Fitting a minibinder to a universal stress protein

A protein surface that mixes greasy, polar and charged groups poses an awkward chemical problem. A binder has to push water aside, and every polar group it covers needs a new partner in return. Here that surface belongs to a nucleotide-binding universal stress protein of the UspA family, and the binder is a miniprotein of 63 residues.

The target sequence is: MYTDILLPTDGTKGTKRAVAHAVELAAAHDATLHALYVVDTGQMGFVAIPGDIGETKDRLKKRGETVLGDVVADAEAAGVDCVTTVASGIPEEEILEYVDEHHVDLIVMGKRGMLDPDRHLLGSTTNRVLKQTGIPVQAV

The starting binder is: SSPFARQVDDAIRTVPATILRRAPDGDPIEVIVRMRDKENGDIVIITIELENGTLTVDKKRVQ

Structure prediction before any mutation:
Amino acid sequence: MYTDILLPTDGTKGTKRAVAHAVELAAAHDATLHALYVVDTGQMGFVAIPGDIGETKDRLKKRGETVLGDVVADAEAAGVDCVTTVASGIPEEEILEYVDEHHVDLIVMGKRGMLDPDRHLLGSTTNRVLKQTGIPVQAV
Amino acid sequence: SSPFARQVDDAIRTVPATILRRAPDGDPIEVIVRMRDKENGDIVIITIELENGTLTVDKKRVQ
């Protein structure tokens, strides 16, 4: 029986099934759903103009808030308690840190991002989380 | 059996039920469950697939 389920999400089509799956699991186990959006600062090194980095980070945080709001709406419709967090950093590091800090006992995450039809490959973040975490991961 | 073996058996029982509730109406679904046994480092991978009304479960122990 799970009590705290972590759902890292980036709001892409590739994560929509993971959201639905996590909400269903949380409802079935009467668990708290933790929805986490990570602003990936590891990719921001491609932005060469300092002002653009600040605006890009703010835009991504605002997108994260919108994405997480949609998850909350889905959770509320299913009677699931949902906690949201927007973090900045390297996604797998933020996910693993969140697991430790909040005593998460299950991670549900997308197998990969948008427009990847190969269902047998795991995305790089998912694969890194799996290699480093000691709790179960369900890749949807 | 070990606590880890019970966790694996629980996933095999509960994940298919969750898949069937979410999308009985046709889109293929594949869920990969990866679990690490903390006691010996073994990894169990469970692949659960629903396609064309057929549910398949495959369990593989890696090391």

Every structure and every shift in binding described here is predicted, not measured. Each candidate is made from, and compared with, the best design so far, called the parent sequence.

The first candidate is I32V/V33F, which shortens one side chain on the binder's first strand and makes its neighbor aromatic. Incorporating the pair is predicted to reduce affinity. Neither the starting binder nor this candidate can be placed reliably on the target, so there are no trustworthy contacts to explain why. The parent sequence stays.

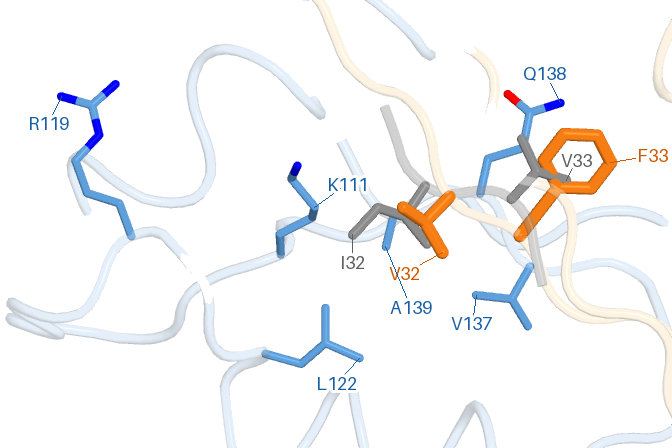
Binder changes I32V/V33F with target K111, L122 and V137 to A139, showing old side chains in gray, new ones in orange and target residues in blue. In every panel, a dashed line is a polar contact in that particular model; the text counts only contacts that most of the models share.

Next comes R21K, in the binder's helix, which neither helps nor hurts predicted binding. Lysine keeps the positive charge of arginine on a smaller head group. The binder's position is uncertain with either, and the change is set aside.

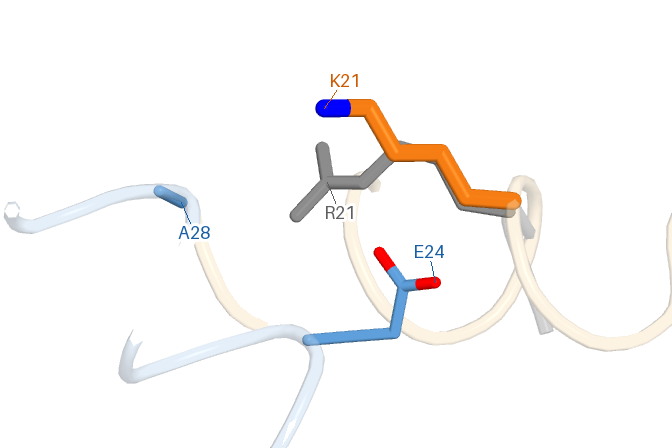
Binder change R21K with target E24 and A28.

With R22E, one step along the helix, the computed affinity stays about where it was. Reversing a charge is chemically drastic, but without a settled binding geometry the result says little about what this position needs. The binder keeps R22.

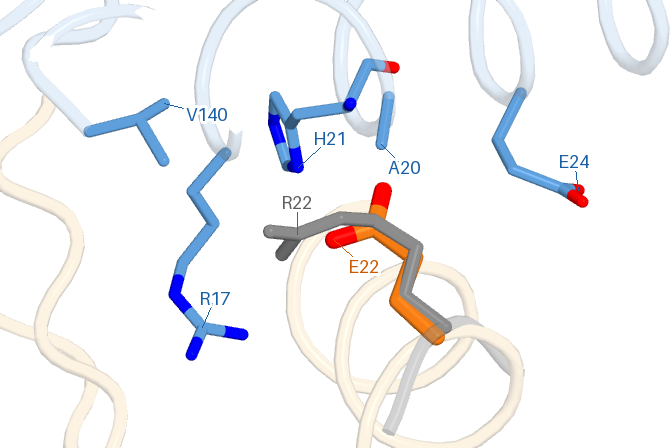
Binder change R22E with target R17, A20, H21 and E24.

Incorporating R34E/R36L on the first strand is expected to weaken binding. Two positive side chains give way to an acid and a hydrocarbon. Neither version docks convincingly, and the effects of the two changes cannot be separated. Both are dropped.

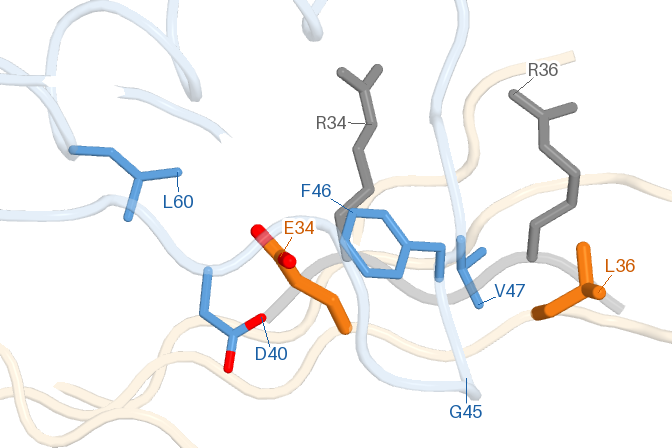
Binder changes R34E/R36L with target D40, F46, V47 and L60, the old binder overlaid on the new pose.

The next candidate, V15A/I19V, hurts predicted binding. Both changes trim nonpolar side chains on the helix. That could cost packing within the binder or against the target, but there is no dependable complex to show which. The parent sequence stands.

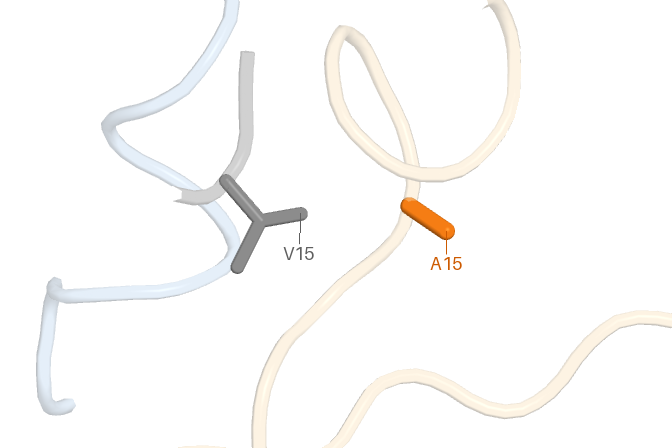
Binder change V15A, with the old binder overlaid on the new pose and no target residue near enough to draw.

With I19W, the modelled affinity falls. This time the helix position receives a bulky aromatic side chain in place of a branched aliphatic one. The interface remains unresolved, leaving the cause open, and the binder retains I19.

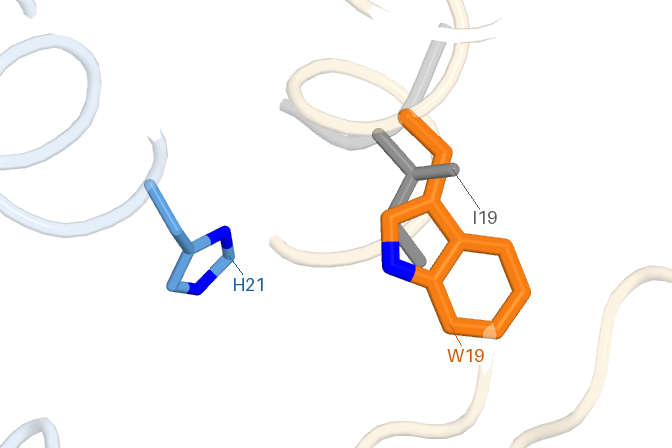
Binder change I19W with target H21.

Putting M35W into the first strand is predicted to reduce affinity. Methionine can bend to fit its surroundings, whereas tryptophan needs room for a rigid double ring. No reliable contacts show whether that matters here, and the change is discarded.

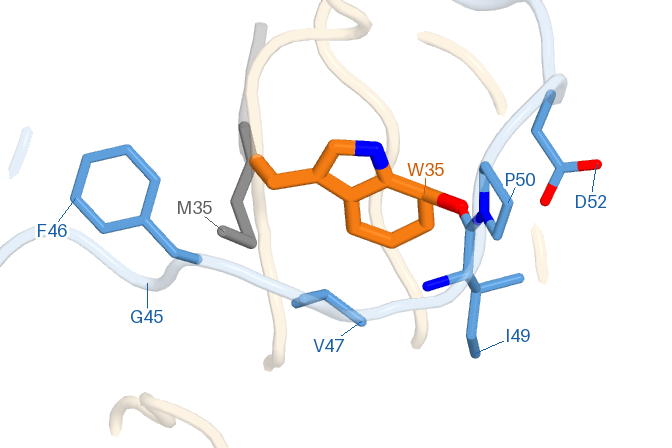
Binder change M35W with target F46, V47, I49 and P50, the old binder superimposed on the new pose.

On the binder's second strand, E49A/E51Y hurts computed binding. The pair removes two negative charges, leaving a methyl group and a phenol ring. Where the binder sits is still unclear, so the loss goes unexplained. Both glutamates stay.

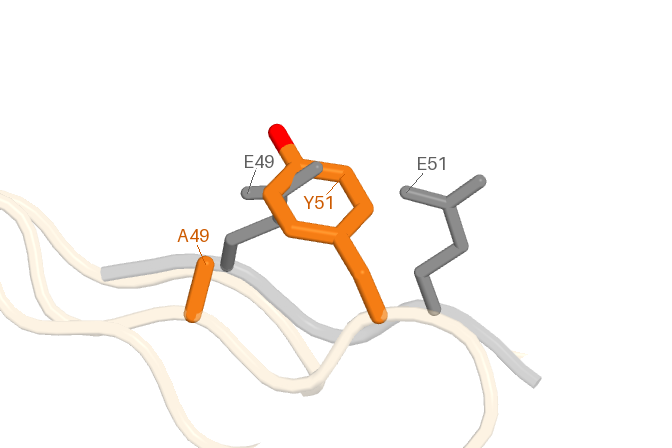
Binder changes E49A/E51Y, with the old binder superimposed on the new pose and no target residue within drawing range.

With V31I/R36Q, both on the first strand, predicted affinity is essentially unchanged. One side chain gains a carbon, and the other loses its charge while staying polar. The pair yields no well-defined complex, and the starting binder remains the parent sequence.

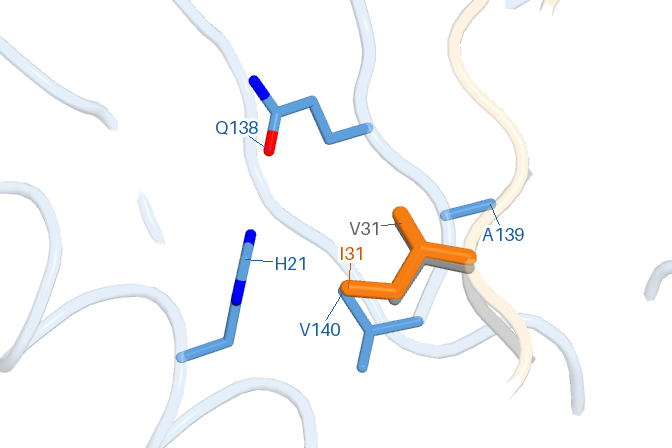
Binder change V31I with target H21, Q138, A139 and V140.

Incorporating A11M in the helix is predicted to boost affinity greatly. With alanine here, the binder has no clear place on the target. With methionine it does, and the new side chain rests against target Y2, P136 and Q138. Alanine offers only a methyl group, while methionine is long, flexible and carries a polarizable sulfur, which suits the rings of tyrosine and proline. The added reach plausibly gives the helix an anchor and so favors one docking arrangement. This candidate becomes the parent sequence.

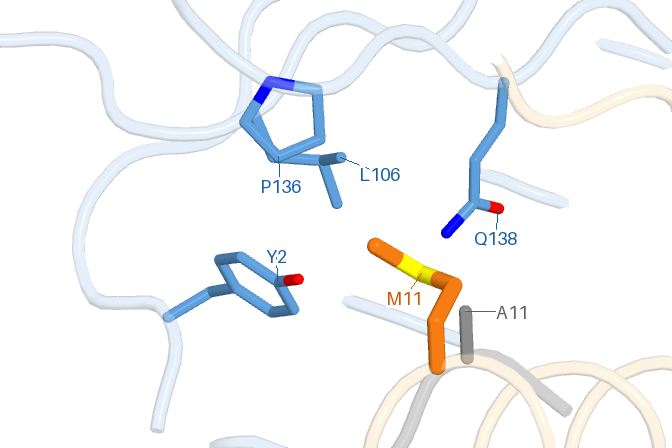
Binder change A11M with target Y2, L106, P136 and Q138.

The following candidate, R34F on the first strand, helps predicted binding. The old arginine lies against target L130 and donates a hydrogen bond to its backbone. Phenylalanine gives up that bond but touches both L122 and L130, and the main-chain hydrogen bond between this position and target V137 survives. Elsewhere, binder V31 comes into contact with target H21. The likely lesson is that a patch of leucines is better covered by a nonpolar ring than by a charged group, which is costly to strip of water. R34F is carried forward with A11M.

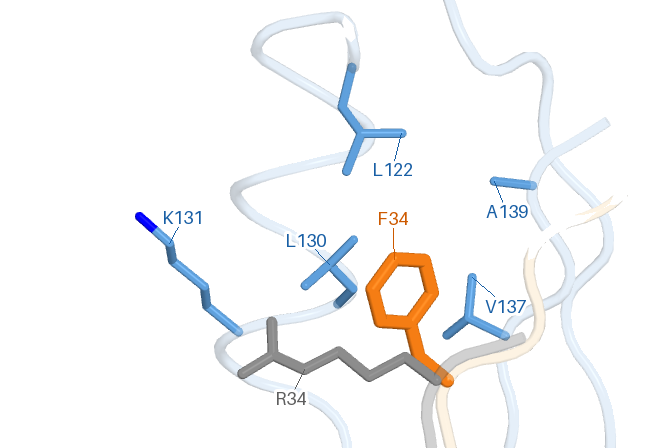
Binder change R34F with target L122, L130, K131 and V137.

With T18V in the helix, the computed affinity falls sharply. In the parent sequence, the threonine nestles against H21, E24 and L25 on a target helix. After the change, the binder can no longer be placed with confidence. Valine has nearly the same shape as threonine, with a methyl in place of the hydroxyl, and no hydrogen bond from that hydroxyl to the target is evident. The contacts therefore do not account for so large a drop. The parent sequence is unchanged.

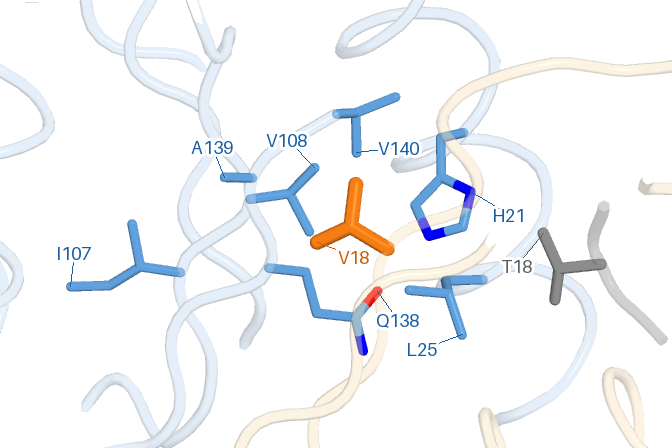
Binder change T18V with target H21, L25, Q138 and V140, the candidate overlaid on the earlier design's pose.

Introducing E30M on the first strand is expected to reduce affinity severely. The glutamate forms a salt bridge with target K111, and its backbone makes a hydrogen bond to the same residue. With methionine, the complex loses its defined geometry. A neutral side chain cannot pair with the lysine's charge, which suggests that the salt bridge helps hold this end of the strand in place. The binder keeps E30.

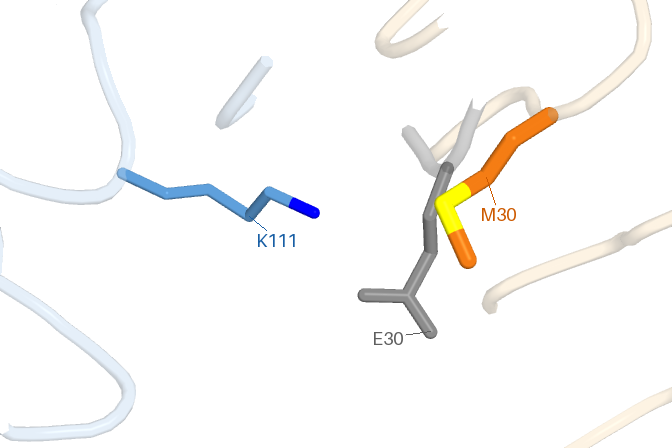
Binder change E30M with target K111, the candidate overlaid on the earlier design's pose.

The combination T18V/E49R badly hurts predicted binding. Binder T18 again starts out against target H21, E24 and L25, while E49, on the second strand, has no lasting contact with the target. The candidate has no reliable docking position. Since T18V alone causes a similarly large loss, all that can be said of the charge reversal is that it does not repair the damage. This candidate is dropped.

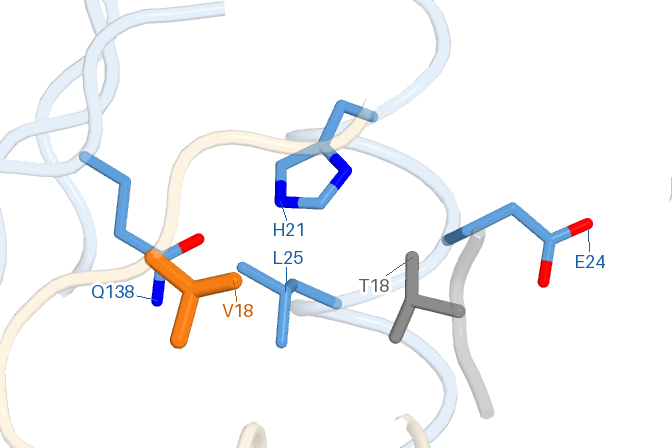
Binder change T18V with target H21, E24, L25 and Q138, the candidate superimposed on the earlier design's pose.

With V15A, now on its own, the modelled affinity falls. The helix valine only grazes target H21 and Q138, and alanine keeps just the faint contact with Q138. The effects also spread, as binder M11 loses touch with target Y2 and binder V31 with target H21. Valine may thus act as a support that positions other side chains, despite contributing little surface itself. That reading agrees with the earlier result for V15A/I19V, and V15 stays.

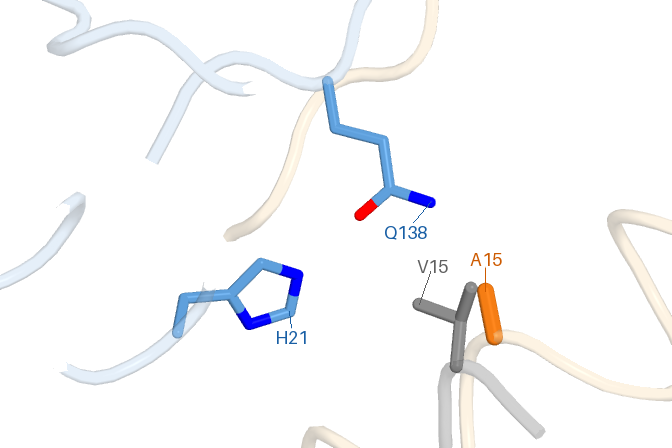
Binder change V15A with target H21 and Q138.

Incorporating T18V/R21K, both in the helix, is predicted to boost affinity. V18 sits against target H21, E24 and L25, just as threonine does. K21 preserves the arginine's salt bridge to target E24 but no longer presses against that residue.

The surprise is that T18V alone is very damaging in this same parent sequence, so R21K is what makes the valine acceptable. Yet R21K is tested alone only in the starting binder, where it makes no clear difference, so the gain over the parent sequence belongs to the pair. Perhaps the slimmer lysine lets the helix settle in a way that suits valine, though the nearly identical contacts do not establish this. Both changes are kept.

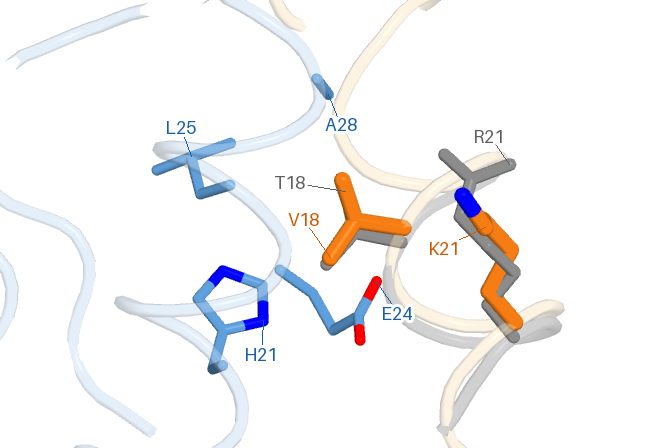
Binder changes T18V/R21K with target H21, E24, L25 and A28.

The best design overall is therefore A11M/T18V/R21K/R34F. It has a confidently modelled interface and is predicted to bind far better than the starting binder.

Its sequence is: SSPFARQVDDMIRTVPAVILKRAPDGDPIEVIVFMRDKENGDIVIITIELENGTLTVDKKRVQ

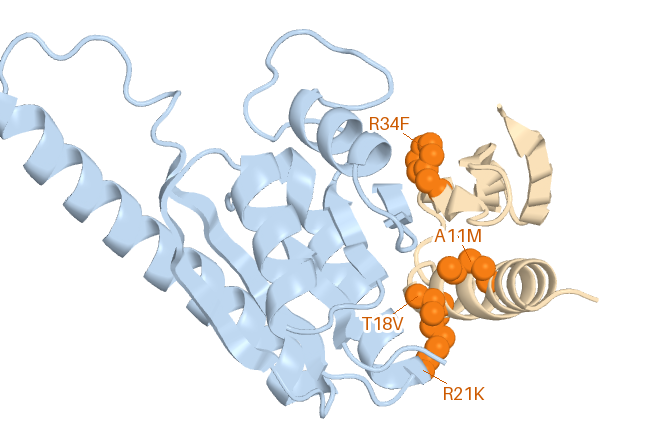
The whole final complex, with the target in pale blue, the binder in pale orange and the side chains of A11M/T18V/R21K/R34F as orange spheres.

For this target, the predictions favor a binder that pairs a strand with the target's last strand and lays a helix alongside. Main-chain hydrogen bonds join binder I32 to target A139 and binder F34 to target V137. Around them, the binder's strand presents nonpolar side chains, with V31 against target H21 and V140, V33 against Q138, and M35 against P136. An aromatic ring is favored at position 34 to cover target L122 and L130, and an acid at position 30 to meet target K111.

On the helix, the clearest preference is for a long, flexible, nonpolar side chain at position 11, where methionine reaches target Y2 and P136. Position 15 does better with valine than with alanine. A positive charge at position 21 meets target E24, and valine at 18 is favored only alongside lysine at 21. Binder T14 against target H29, and binder R22 against target R17, H21 and E24, complete the modelled interface, though neither is varied in a well-placed binder. The predictions argue against removing the charge at 30, shrinking the side chains at 11 or 15, and introducing valine at 18 while arginine remains at 21.